# Substitutions in a minibinder against an Omnitrophica nucleotidyltransferase domain-containing protein

The binder covered a surface of helices, strands and loops, with both hydrophobic and acidic side chains, on a nucleotidyltransferase domain-containing protein from an Omnitrophica bacterium. All structures and binding effects described here were computed, not measured.

Target sequence: MVKTKPQLRAIVKRLVAQLEEKSIFVQKLILFGSYVTGKAEEYSDMDIAVISDSFRGKGILKRQELLGEALYSLGEPIEALGYTVSEYRNIKPASFLSEIISSGKVIYSKN

Starting binder (68 residues): SFGYHKIYLMRFVELFSASKSEEEVREKFKDLKLRIAEEVKDEKARKAVIDELNDIFEDDLEEWKAEQ

Binder helices 1 and 3 faced the target. The site included target I60, L61, Q64, F96 and E99 in helices, D47, E79 and L81 in strands, and G59, A94 and S95 in loops.

(1) H5Y+F16W+A48P. Binder H5 lay against target F96, F16 against target L61, and A48 grazed target A94. With these substitutions, predicted binding went down. Y5 added contact with target E99, and W16 and P48 kept their partners, but binder V13 and D60 lost contacts at target I60 and L61. That loosening may have been responsible, although no substitution was isolated.

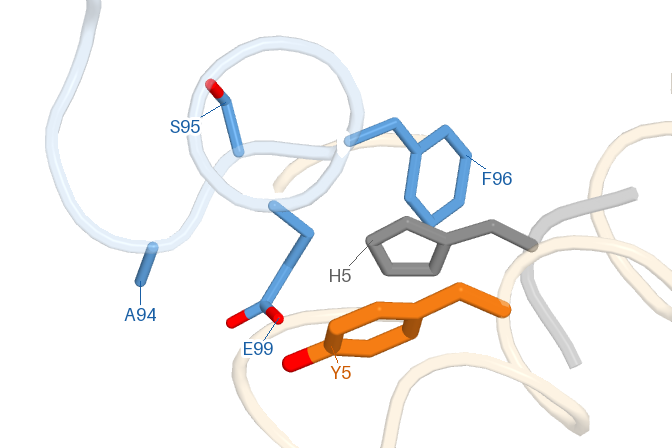
H5Y beside target A94, S95, F96 and E99, with the old side chain gray, the new one orange and target residues blue. The close-ups each come from a single predicted structure, whose polar contacts are dashed; the text follows the consensus of the predictions, so the two can differ.

(2) K6E+F16H+E52D. Binder K6 formed salt bridges with target D47 and E79, F16 touched target L61, and E52 engaged target S95 and the F96 backbone. This variant was predicted to bind far worse, and no reliable pose emerged. Repulsion between E6 and the acidic pair was plausible, but the other substitutions may have contributed.

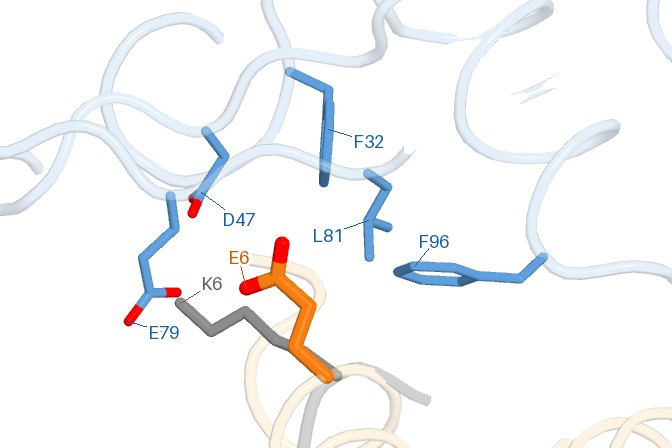
K6E near target D47, E79, L81 and F96.

(3) H5R. Binder H5 contacted only target F96. The modelled interaction was strengthened, and this variant became the best design so far. R5 kept that contact, hydrogen-bonded to the target A94 backbone and formed a salt bridge with target E99. Arginine's length and positive charge probably let it serve all three partners.

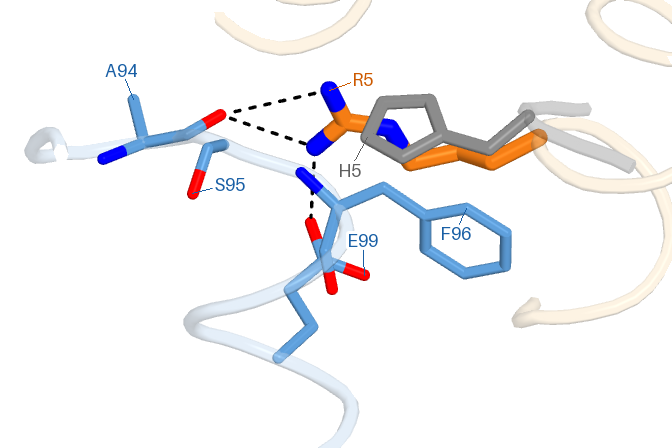
H5R near target A94, F96 and E99.

(4) S1N. Binder S1 had no persistent target contact in the H5R design. With asparagine there, predicted binding stayed about flat, and the substitution was not kept. N1 only brushed target E99, apparently too lightly to matter.

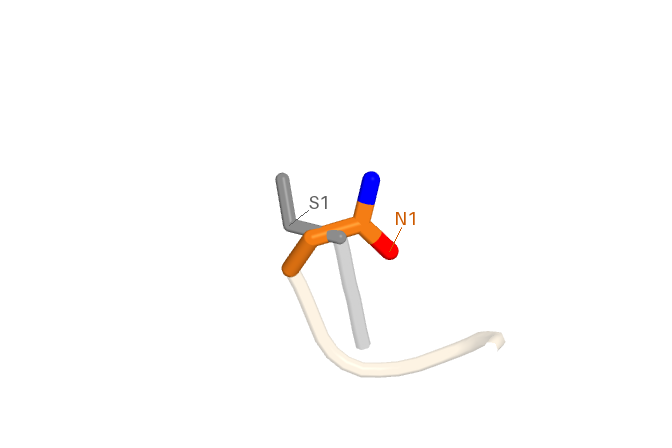
S1N, with no target residue close enough to be drawn.

(5) K6H. Binder K6 paired with target D47 and E79 and rested on F96. The variant was predicted to bind much worse. H6 hydrogen-bonded to target E79 and touched L81, but both salt bridges disappeared. Histidine, shorter and mostly uncharged, probably could not satisfy two carboxylates.

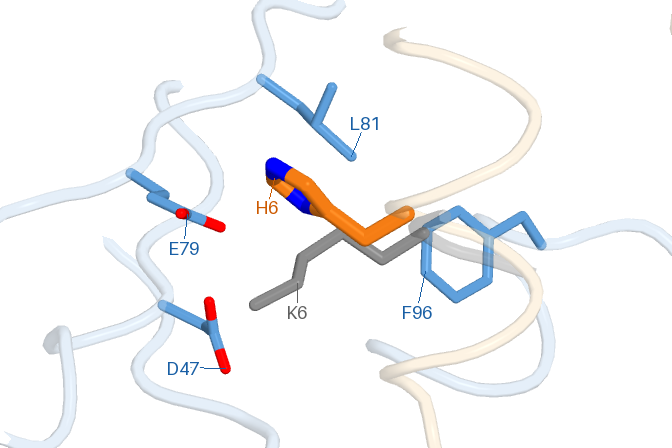
K6H near target D47, E79, L81 and F96.

(6) F2S. Binder F2 lay against target G33, F96, E99 and S103. The computed interaction was strengthened, and F2S was carried forward with H5R. S2 still touched target F96 and E99 and added a hydrogen bond to E99. A small polar residue may have suited this acidic neighbor better than a ring, despite covering less surface.

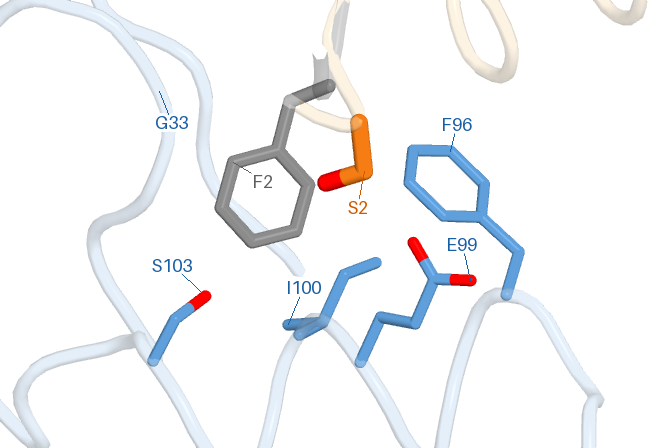
F2S near target G33, F96, E99 and S103.

(7) R5Y. Binder R5 engaged target A94, F96 and E99. With tyrosine in its place, predicted binding fell sharply. Y5 retained only the F96 contact, and a new salt bridge from binder D55 to target K92 did not compensate. This suggested that arginine's value lay in its polar interactions.

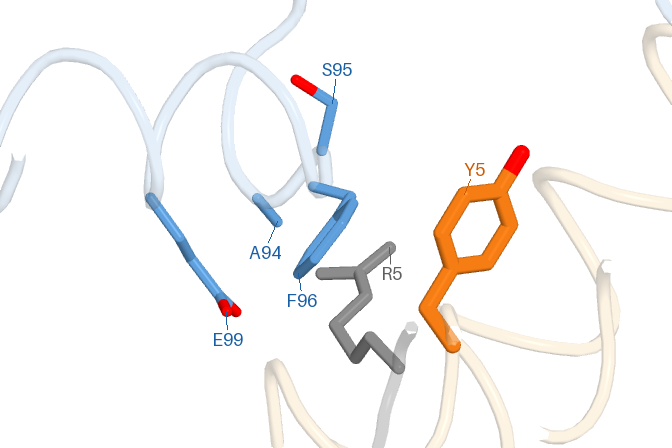
R5Y near target A94, F96 and E99.

(8) S1N. Binder S1 also lacked a stable partner in the F2S+H5R design. The variant was predicted to bind about equally well and was not retained. N1 likewise stayed free of the target, which probably explained the indifference.

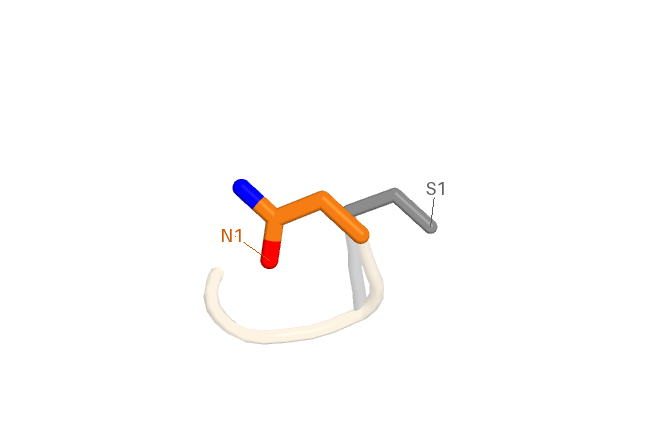
S1N, without any target residue near enough to show.

(9) K6R+F16M+W64Y. Binder K6 bridged target D47 and E79, while F16 and W64 both leaned on target L61. The modelled interaction was weakened. R6 preserved both salt bridges, but M16 scarcely reached L61, Y64 made no lasting contact, and binder V13 and D60 lost their packing there. Uncovering this leucine was a likely cause, though the individual effects were not separated.

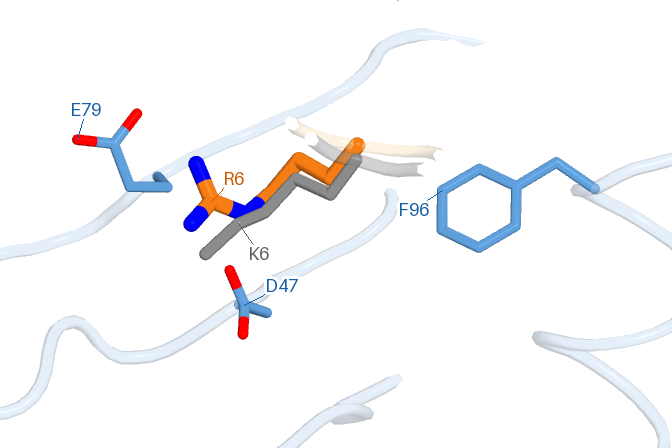
K6R near target D47, E79 and F96.

(10) F16L. Binder F16 rested on target L61. With leucine substituted, predicted binding stayed roughly level, and the best design so far was unchanged. L16 maintained the contact, suggesting that an aromatic ring was unnecessary. Losses elsewhere, including a hydrogen bond from binder D60 to target L61, had little apparent cost.

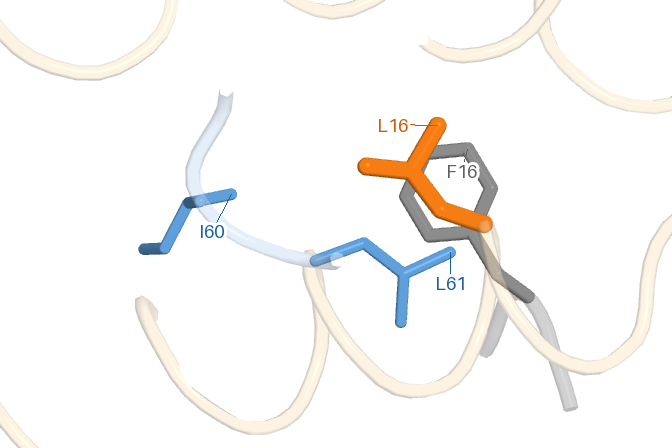
F16L near target I60 and L61.

(11) L9E. Binder L9 sat against target L81. The variant was predicted to bind far worse and could not be placed reliably on the target. Glutamate would probably have buried a charge against hydrophobic surface, in a site that was already acidic.

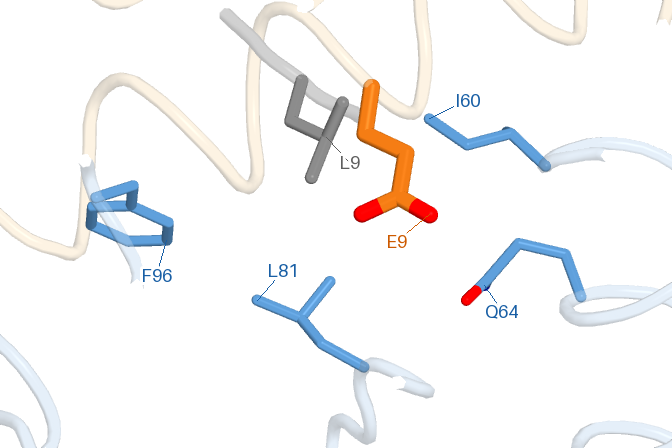
L9E near target I60, Q64, L81 and F96.

(12) E52F. Binder E52 touched target S95 and hydrogen-bonded to the F96 backbone. The computed interaction was greatly weakened. F52 contacted target I60 instead, and binder S2 and R5 lost contacts with target E99. A phenyl ring could not replace the hydrogen bond, whose loss may have let the binder shift.

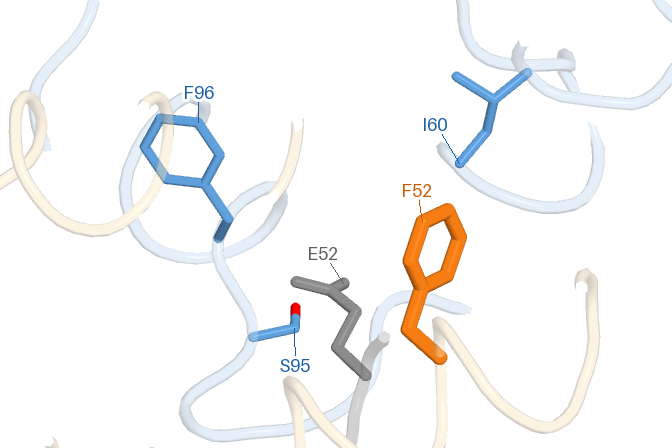
E52F near target I60, S95 and F96.

(13) Y4L+F16L+D60E. Binder Y4 had no consistent partner, F16 touched target L61, and D60 lay along target G59, I60 and L61, hydrogen-bonding to the backbone of the last two. Predicted binding went up, and all three substitutions were carried forward. L4 stayed off the target, L16 held L61, and E60 kept only the packing and hydrogen bond at I60. Binder S17 newly reached target L61 and binder E52 settled against target F96, while binder S2 and R5 lost packing on target E99, to which S2 now bonded through its backbone. The binder may have seated better overall, but no single substitution could be credited, and F16L alone had been neutral.

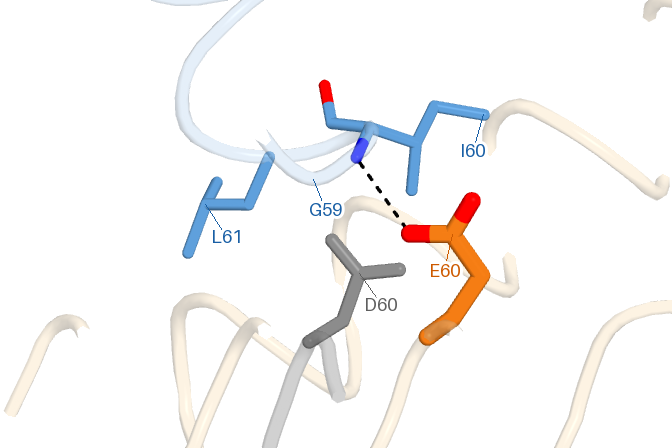
D60E near target G59, I60 and L61.

(14) V13Y. Binder V13 nestled among target I60, L61 and Q64. The variant was predicted to bind much worse, with no dependable pose. Tyrosine was probably too large for the space that valine occupied.

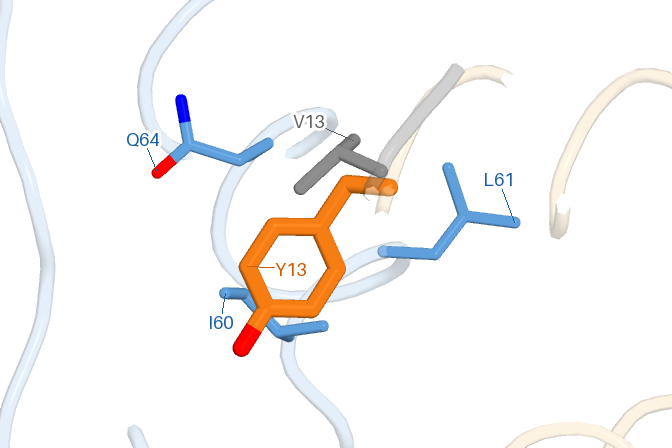
V13Y laid onto the earlier design's pose, near target I60, L61 and Q64.

(15) L9S. Binder L9 now contacted target I60, L81 and F96. The modelled interaction was severely weakened. S9 merely grazed F96. Together with L9E, this suggested a need for hydrophobic bulk, since even an uncharged polar replacement was costly.

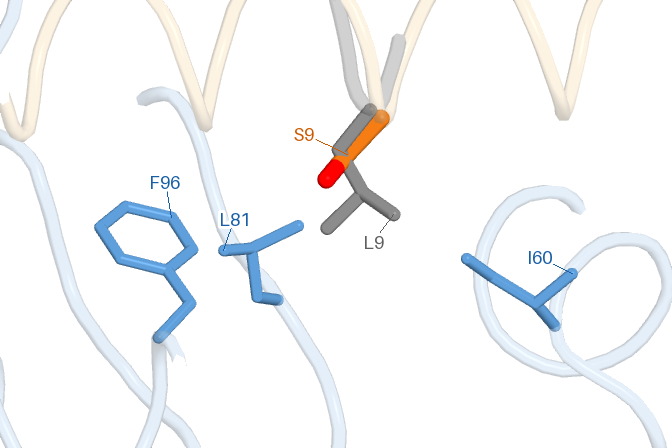
L9S near target I60, L81 and F96.

(16) S2A+K6Q+V13T. Binder S2 contacted target F96 and E99, K6 paired with target D47 and E79, and V13 met target I60, L61 and Q64. With these substitutions, predicted binding dropped steeply, and the pose became uncertain. Removing the charge at position 6 was a plausible cause, given K6H, but S2A and V13T could not be excluded.

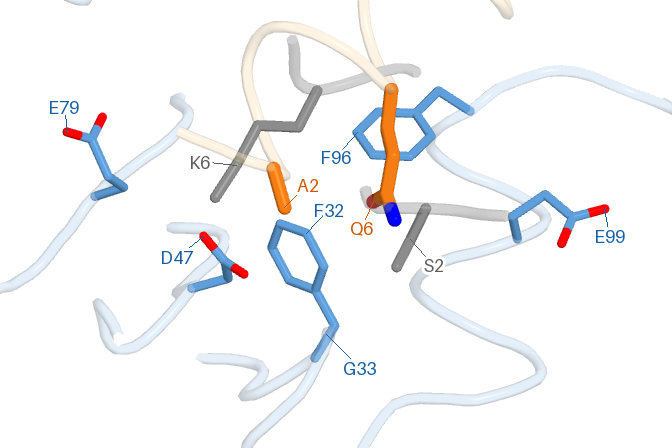
K6Q and S2A near target D47, E79, F96 and E99.

(17) S2Y+R5L+K6R. Binder S2 and R5 shared target F96 and E99, R5 also bonded to target A94, and K6 held the target's acidic pair. The variant was predicted to bind far worse. Y2 spread over target F32, G33, F96, E99 and I100 and hydrogen-bonded to S103 and the E99 backbone. R6 kept both salt bridges, but L5 retained only target F96. Loss of the polar contacts of R5, as in R5Y, may have outweighed the added packing, although the other substitutions could also have been harmful.

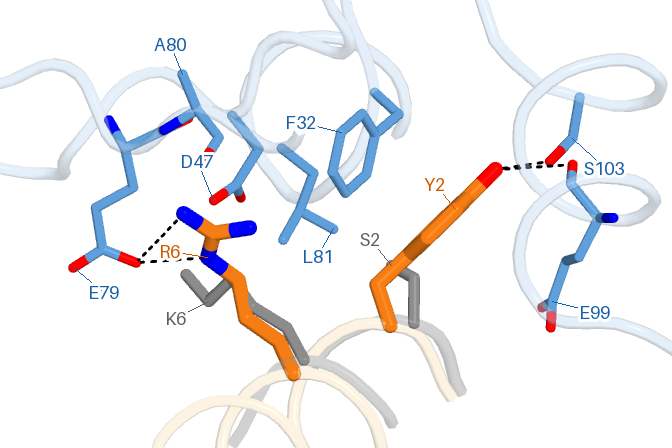
S2Y and K6R near target F32, D47, E79, E99 and S103.

The best design overall was variant 13, which carried F2S+Y4L+H5R+F16L+D60E. It was predicted to bind far better than the starting binder, and its interface was modelled with confidence.

Final binder: SSGLRKIYLMRFVELLSASKSEEEVREKFKDLKLRIAEEVKDEKARKAVIDELNDIFEDELEEWKAEQ

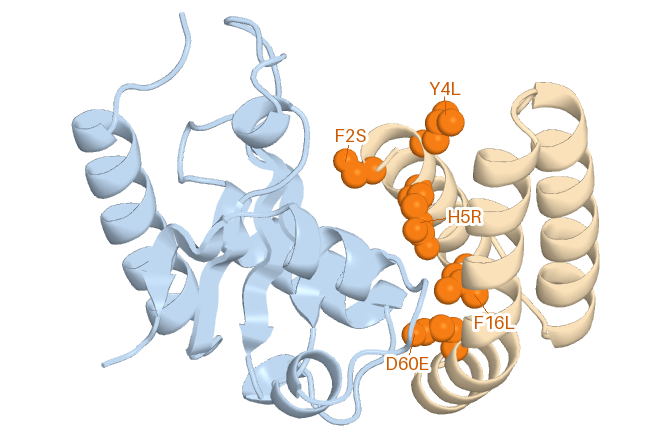
The final complex, with the target pale blue, the binder pale orange and side chains that differ from the start as orange spheres.

On binder helix 1, the predictions favored two long, positively charged side chains: arginine at position 5 for target A94, F96 and E99, and lysine at 6 for target D47 and E79. Arginine at 6 kept the salt bridges but appeared only in combinations that fared worse. Also favored were serine over phenylalanine at 2, leucine at 9 against target I60, L81 and F96, and a compact valine at 13. Either leucine or phenylalanine at 16 covered target L61.

On helix 3, the predictions favored acidic side chains at 52 and 60 that could hydrogen-bond to the target backbone at F96 and I60, respectively. They disfavored removing the positive charge at 5 or 6, polar residues at 9, bulky rings at 13 or 52 and, more tentatively, combinations that loosened the packing around target L61.